The target is a nitroreductase from Pseudonocardiaceae.

Target sequence: MRTARFVVWADQKLHKAFGGRVSLVALAGLPSLRLTTTGRKSGLLRSTNLLYYPRGGEFVLTASNWGRQHDPAWALNLRANPKCAVALAGKPVDVVARELHGEEYERMWGELLAFWPGYAMEQREAARPLPVFVLTRVAR

Starting minibinder: MSELEKELIELMEKVIQAAREDDDEKLKEAQEVLIKKFKESGVVSDKSIEIMEEMVKNGEYELLATIIHLSLGEIKMNN

Computed backbone of the complex, before any changes:
């Protein structure tokens, strides 16, 4: 099974302290980026830090909103204006977002779960399909 | 559920709330408070403390918040 989750350690002390109900697992190697969108109401730039799935030069984002039942502001902003920027370790790169639907969504969701099974827990907590966006660098 | 467990869960929830507000400074502060409580209570290994402190030092707030969110979800699903 191909999984992108990198387990750095399992904390046996924490496991015991919660009677076996929890593990503290470091997910080293999960990549993150800083996403900058245009606020749909304000027109002002808004930034947030997100984990992402790197895929063939693209950035795949999942709008989990930390398990809340409604979409995060950045997802709503991208629907209103798909031009945005991502920064990994330095200067921003201009990208364009495309929201996935239908069969393309289902195939990507399978890739996302193989990359990080934790998306299943987030979807269950949110009790809704999590929006998926593919961000592609702007061609000159 | 012990008093310590309740307190740790509350601190974990504050980390997630700070992450939801997209405020790095509040997220950093919430994570430092949680790490301090882990250290004081001794319920996590020294290795875990070192790794969490390094994540905060390096500005990896969202990664640490994801780890905390996963742990909190496991606690809630298993209760």
């Amino acid at each position: 099974m191909r999984t992108a989750r990198f387990v750095v350690w399992a904390d046996q002390k924490l496991h015991k302290a919660f009677g076996g109900r929890v593990s503290l697992v470091a997910l080293a190697g999960l990549p993150s980026l800083r996403l900058t969108t245009t606020g749909r109401k304000s027109g002002l730039l808004r930034s947030t830090n997100l984990l992402y799935y790197p895929r063939g030069g693209e950035f795949v984002l999942t709008a989990s909103n930390w398990g809340r039942q409604h979409d995060p502001a950045w997802a709503l902003n991208l629907r209103a204006n798909p031009k945005c920027a991502v920064a990994l370790a330095g200067k921003p790169v201009d990208v364009v977002a495309r929201e996935l639907h239908g069969e393309e969504y289902e195939r990507m969701w399978g890739e996302l779960l193989a990359f990080w099974p934790g998306y299943a827990m987030e979807q269950r907590e949110a009790a809704r399909p999590l929006p998926v966006f593919v961000l592609t660098r702007v061609a000159r | 559920m012990s008093e310590l467990e309740k307190e740790l869960i509350e601190l974990m929830e504050k980390v997630i709330q700070a992450a939801r507000e997209d405020d790095d400074e509040k997220l950093k502060e919430a994570q430092e408070v949680l790490i301090k409580k882990f250290k004081e209570s001794g319920v996590v290994s020294d290795k875990s403390i070192e790794i969490m402190e390094e994540m905060v030092k390096n500005g990896e707030y969202e990664l640490l918040a994801t780890i905390i969110h996963l742990s909190l979800g496991e606690i809630k699903m298993n209760n």

Every structure and every effect on binding described here is a computed prediction rather than a measurement.

Binder E74, in helix 4, has no known partners because the starting design cannot be placed reliably on the target. Which better describes the E74Y variant: a stronger predicted binder than the start, or a weaker one?

Neither; it comes out about equal. The placement remains uncertain with tyrosine, and the starting design stays as the reference.

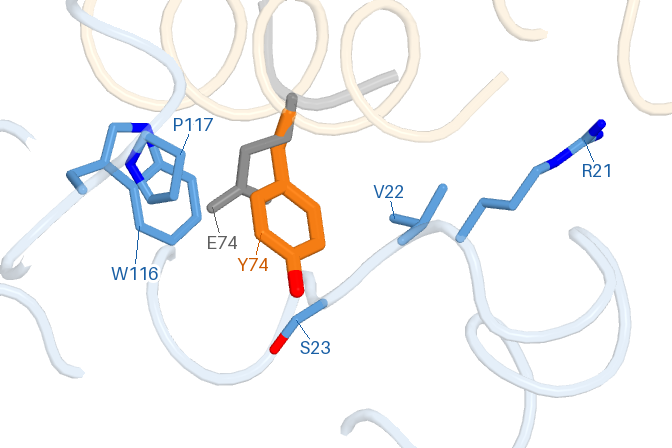
E74Y near target V22, W116 and P117, with the old binder laid onto the new pose, the old side chain gray, the new one orange and target residues blue. Only one of the repeated predictions is pictured each time, with dashes for its possible hydrogen bonds; the text goes by what most predictions agree on, which may be fewer bonds.

Should I expect E74I/K76E/M77E, all at helix 4 positions with no established contacts, to leave binding intact or change it?

Expect a change for the better; this becomes the reference. A credible pose appears, with I74 against target V22 and P117, E76 against target M121, and E77 beside target A120, forming a salt bridge with target R124. Nonpolar contact and charge pairing probably help, though the credit cannot be divided.

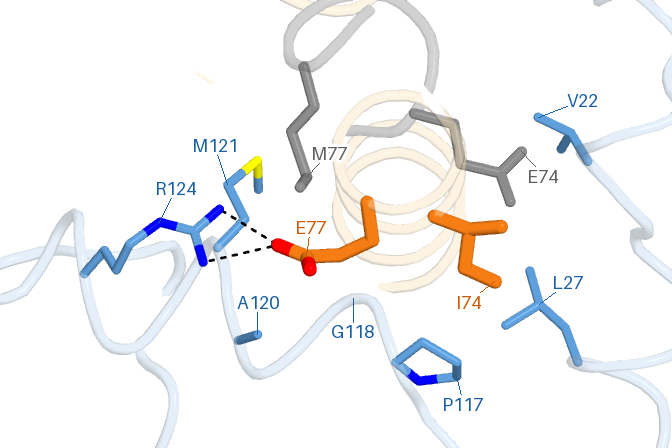
E74I and M77E with target V22, P117, A120, M121 and R124.

Binder L72, in helix 4, only grazes target M121. Is L72A a gain or a loss for predicted binding?

Seemingly a large loss, leaving no dependable pose. So light a contact hardly explains that; leucine's bulk may also hold the binder's helices in place.

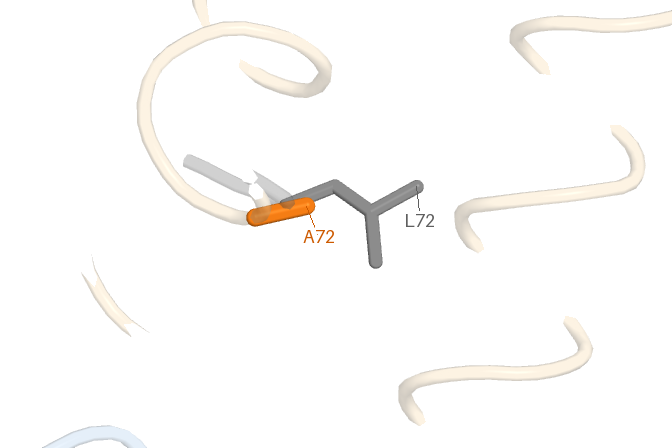
L72A, with no target residue near enough to be drawn.

Binder T66, in helix 4, rests on target L51 and hydrogen-bonds to target W66. Is predicted binding improved by T66S?

It appears not; little changes, and the reference stands. Serine keeps the L51 contact without the hydrogen bond, suggesting that threonine's methyl group is dispensable.

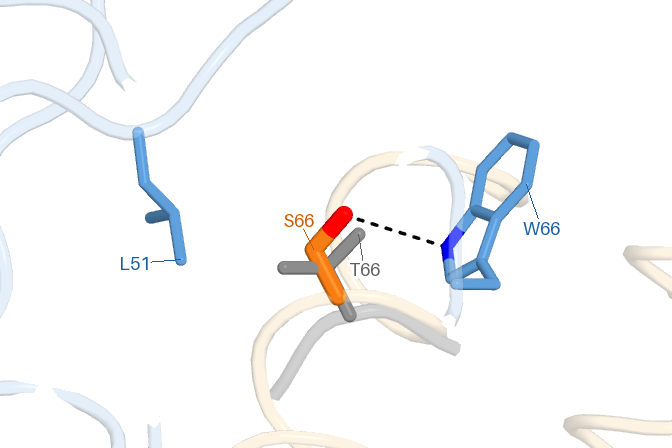
T66S with target L51 and W66.

Its neighbor I67 also lies against target L51. Where does the I67W variant stand relative to the reference in predicted binding?

Far behind, with no reliable placement. Tryptophan's broad ring is probably too large for a space that accommodates isoleucine.

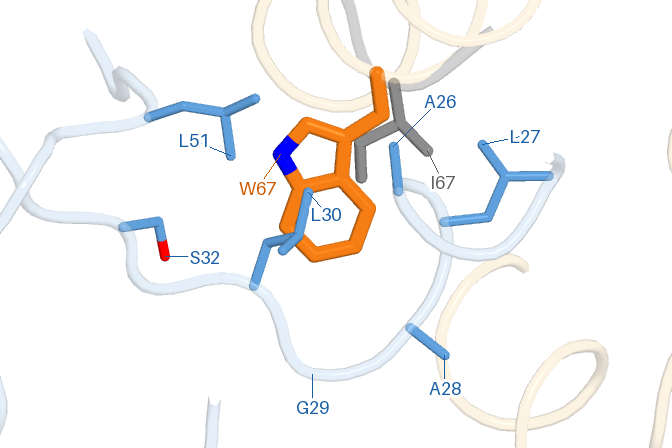
I67W with target L27, L30 and L51.

Binder I51, in helix 3, contacts target W9. In helix 4, L63 sits on target S32, N49, L50 and L51, while L72 brushes target M121. Is I51S/L63Y/L72F predicted to bind more strongly or more weakly?

Much more weakly, and the pose becomes uncertain. Tyrosine may crowd the strand surface that L63 covers, but either accompanying mutation could contribute.

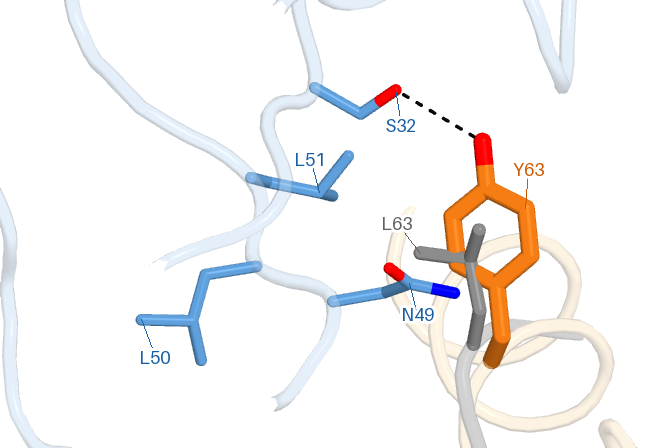
L63Y with target S32, N49, L50 and L51.

Binder E5, in helix 1, touches target A17 and F18; L70 meets target G118 and Y119, and E76 meets target M121. Should I expect E5Q/L70M/E76D to preserve binding or change it?

Expect a change for the worse, with no trustworthy pose. Flexible methionine may fit less snugly than leucine, and aspartate has less reach than glutamate, but neither mutation is tested alone.

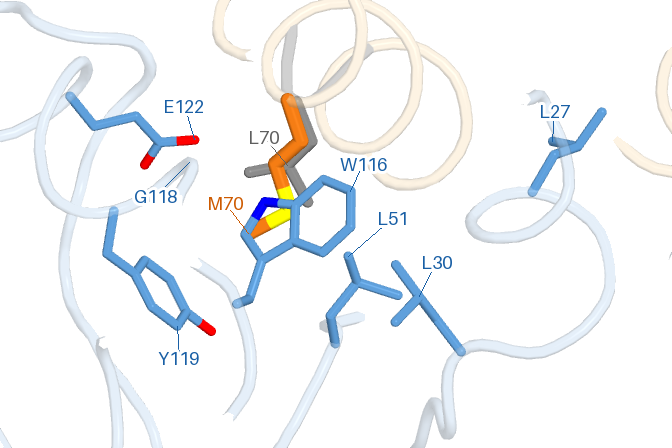
L70M with target W116, G118 and Y119.

In helix 1, binder I16 skims target W66. R20 lies along target W66 and R68, hydrogen-bonds with both, and forms a salt bridge with target E125. L70 contacts target G118 and Y119. Is I16F/R20E/L70E a predicted gain or loss?

Seemingly a heavy loss, and the binder no longer settles convincingly. Reversing the charge at 20 could repel target E125, while glutamate at 70 would bring charge into a nonpolar contact. Their separate effects are unknown.

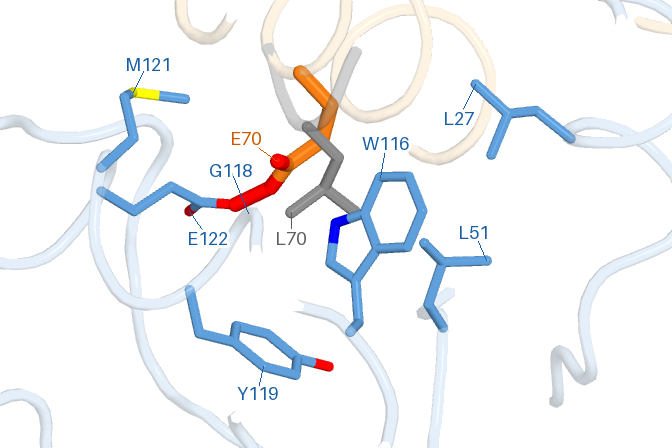
L70E with target W116, G118, Y119 and E122.

Binder I51 leans on target W9. Does I51K improve predicted binding?

It appears so, and this becomes the reference. Lysine contacts target A28 instead, while hydrogen bonds disappear between binder V43 and target L14, and from binder S45 and S48 to target D11. These contacts do not readily explain the gain.

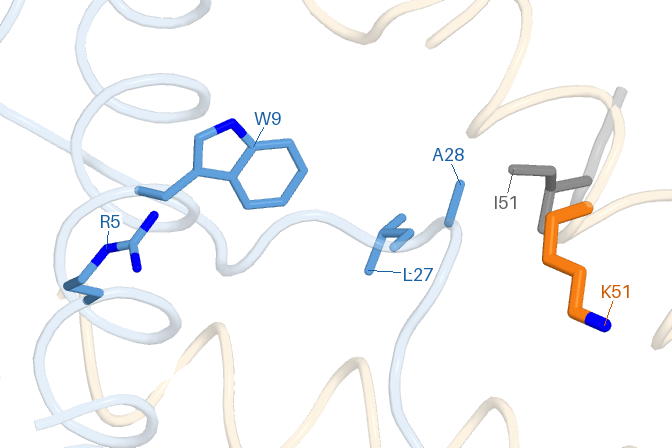
I51K with target W9, L27 and A28.

Binder E5 touches target F18, M52 in helix 3 has no consistent partner, and S71 in helix 4 grazes target L24 and L27. Where does E5R/M52E/S71A stand in predicted binding?

Far behind the reference, without a credible pose. The modest original contacts say little about why; a charge at 52 might disturb the binder's own core.

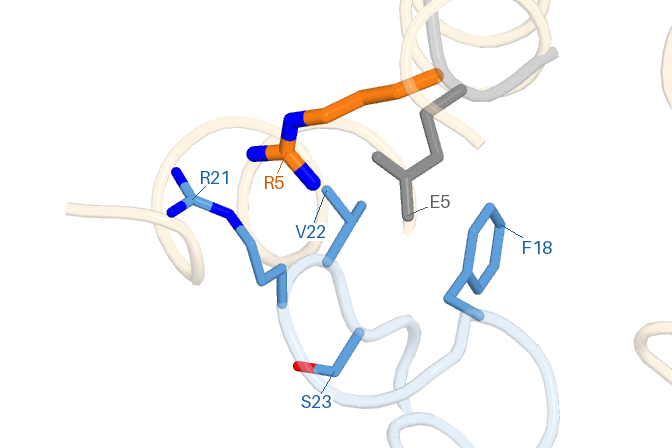
E5R near target F18, R21 and V22, with the variant laid onto the earlier design's pose.

Binder L63 covers target S32 and N49 through L51, and I74 touches target P117. H69, in helix 4, contacts target W66, M121 and E122 and hydrogen-bonds to target E122 and E125. Is L63M/H69Y/I74Y a stronger or weaker predicted binder?

A far weaker one, whose placement is unresolved. Tyrosine probably cannot reproduce histidine's hydrogen bonds to the glutamates, although the other mutations may share the blame.

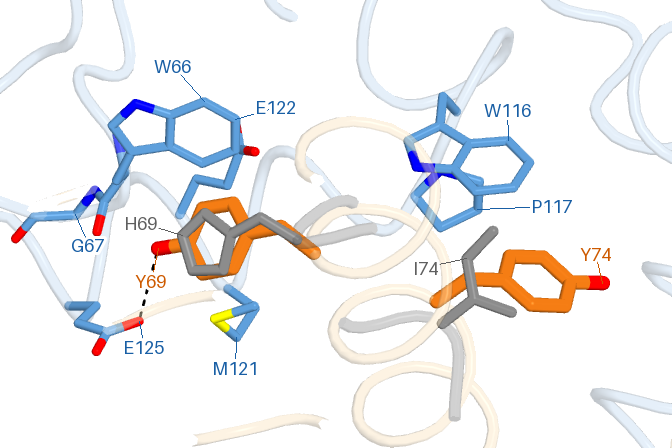
H69Y and I74Y with target W66, P117, E122 and E125.

Binder L8, in helix 1, rests against target F18. Should I expect L8I to leave binding intact or change it?

Expect a change for the worse. Isoleucine makes no lasting target contact. Binder H69 also loses its hydrogen bond to target E122, and E76 and E77 lose their packing against target M121 and A120. Branching nearer the backbone may alter how the helices sit.

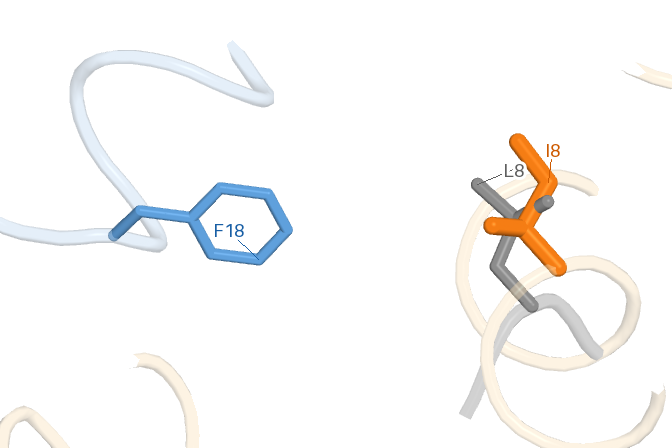
L8I with target F18.

In the reference that now carries K51, binder T66 still contacts target L51 and hydrogen-bonds to target W66. Is T66S a predicted gain or loss here?

Seemingly a gain, and it is carried forward. This time serine keeps the hydrogen bond and releases L51, while binder F38 leaves target L24. The hydrogen bond may be the more valuable interaction, and the earlier tie suggests that serine's benefit depends on its surroundings.

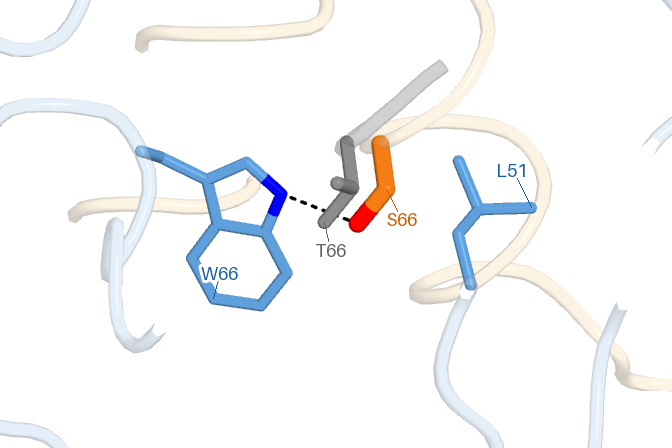
T66S with target L51 and W66.

Binder V44, in a loop, lies against target L24. Is predicted binding improved by V44A?

It appears not; the result is about the same, so valine stays. Alanine gives up the contact, which presumably contributes little.

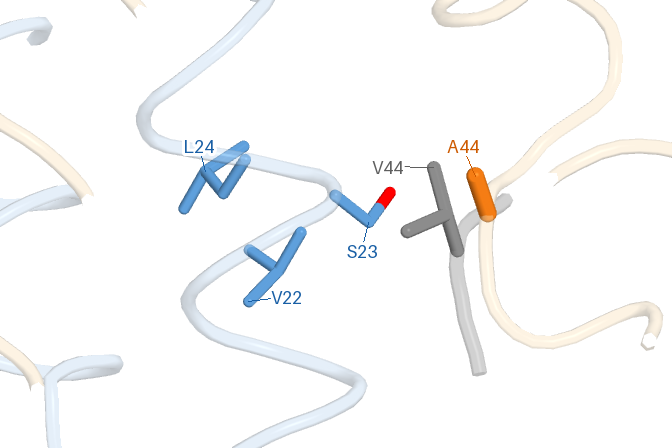
V44A with target V22, S23 and L24.

Binder G42, in a loop, has no regular partner; I75, in helix 4, brushes target F18; and E76 contacts target M121. Where does G42K/I75T/E76N stand in predicted binding?

Behind the reference, in a shifted pose. K42 finds no partner, T75 meets target R21 and V22 and hydrogen-bonds to the backbone of target S23, and binder L70 gains contact with target E122. N76 only skims M121, so lost reach or charge there may outweigh the additions.

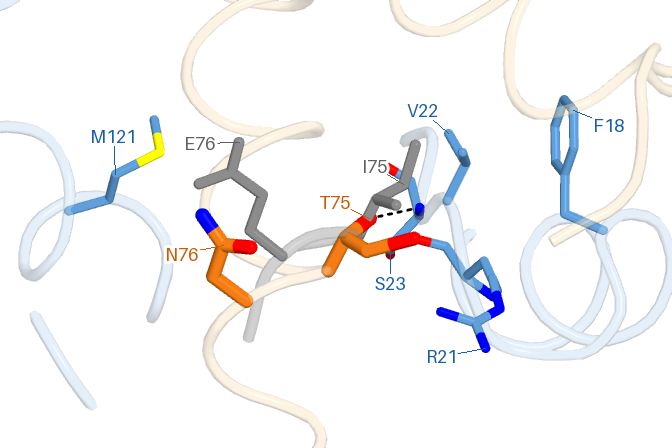
I75T and E76N with target F18, R21, V22, S23 and M121.

Binder S45, in a loop, makes no sustained contact, K51 touches target A28, and E77 pairs with target R124. Is S45P/K51L/E77D a stronger or weaker predicted binder?

A much weaker one. Yet L51 keeps its contact, D77 keeps the salt bridge, and P45 remains unengaged. Binder F38 regains target L24, while E76 loses target M121. These changes scarcely explain so large a drop; proline might distort the loop.

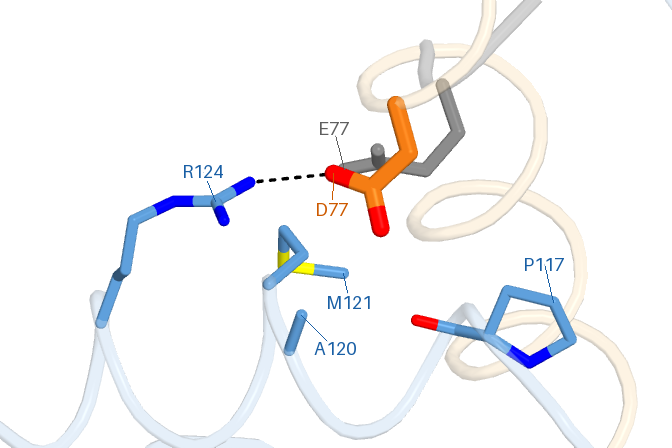
E77D with target A120, M121 and R124.

Binder D24 in helix 2 and Y61 in helix 4 have no persistent target contacts, while I74 now touches target L14. Should I expect D24E/Y61F/I74E to preserve binding or change it?

Expect a change for the better, making this the reference. The pose shifts, E74 just reaches target G118, and binder H69 leaves target M121. E24 and F61 remain unengaged, so the contacts offer no clear explanation. Still, glutamate's return at 74 suggests that the earlier K76E/M77E pair supports the pose without isoleucine.

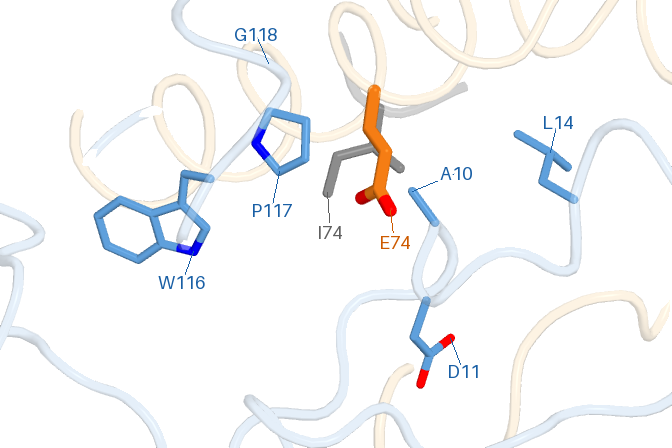
I74E with target L14, P117 and G118.

Binder E5 grazes target A17, E60 in a loop grazes target N49, and I75 rests on target W9. Is E5A/E60W/I75L a predicted gain or loss?

Seemingly a severe loss, with no dependable pose. Tryptophan may crowd the target's strands, or leucine may fit W9 poorly; the cause is not isolated.

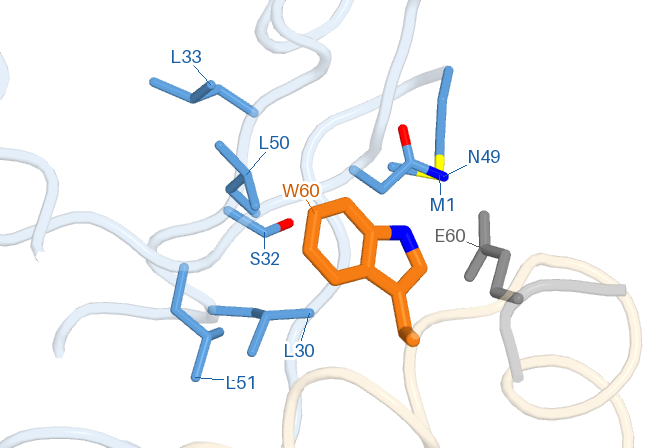
E60W near target S32, N49 and L51, with the variant laid onto the earlier design's pose.

The best design carries D24E/I51K/Y61F/T66S/K76E/M77E relative to the start. It has a confidently modelled interface and far better predicted binding.

Final sequence: MSELEKELIELMEKVIQAAREDDEEKLKEAQEVLIKKFKESGVVSDKSIEKMEEMVKNGEFELLASIIHLSLGEIEENN

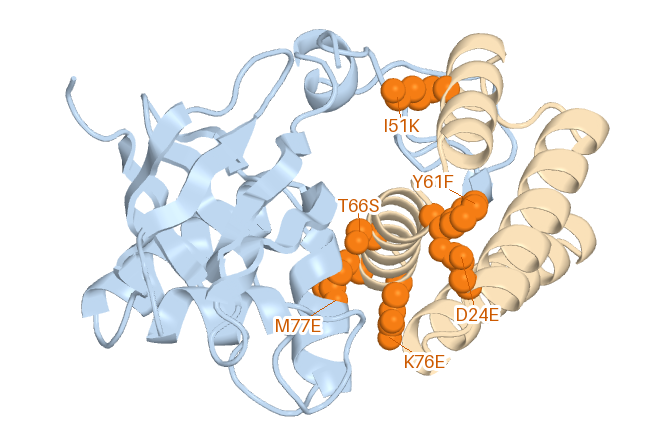
The final complex, with the target pale blue, the binder pale orange and side chains that differ from the start as orange spheres.

What, then, do the predictions favor against this target?

They favor an interface carried mainly by binder helix 4, with aliphatic side chains of the right size. L63 and I67 cover the area around target L51, L70 meets target W116, G118 and Y119, L72 meets target M121, and I75 meets target W9.

Target W66 is surrounded by binder A19, R20, E62, A65, S66 and H69, with the small hydroxyl side chain at 66 supplying a hydrogen bond. Nearby, the favored design pairs binder R20 with target E125, H69 with target E122 and E125, and D22 with target R68. Glutamates at 76 and 77 form salt bridges with target R124. Lysine is preferred at binder position 51, for unclear reasons.

Single mutations argue against tryptophan at 67, alanine at 72 and isoleucine at 8. Combined mutations advise more tentatively against reversing the charge at 20, replacing L63, H69 or L70, or shortening the glutamates at 76 and 77.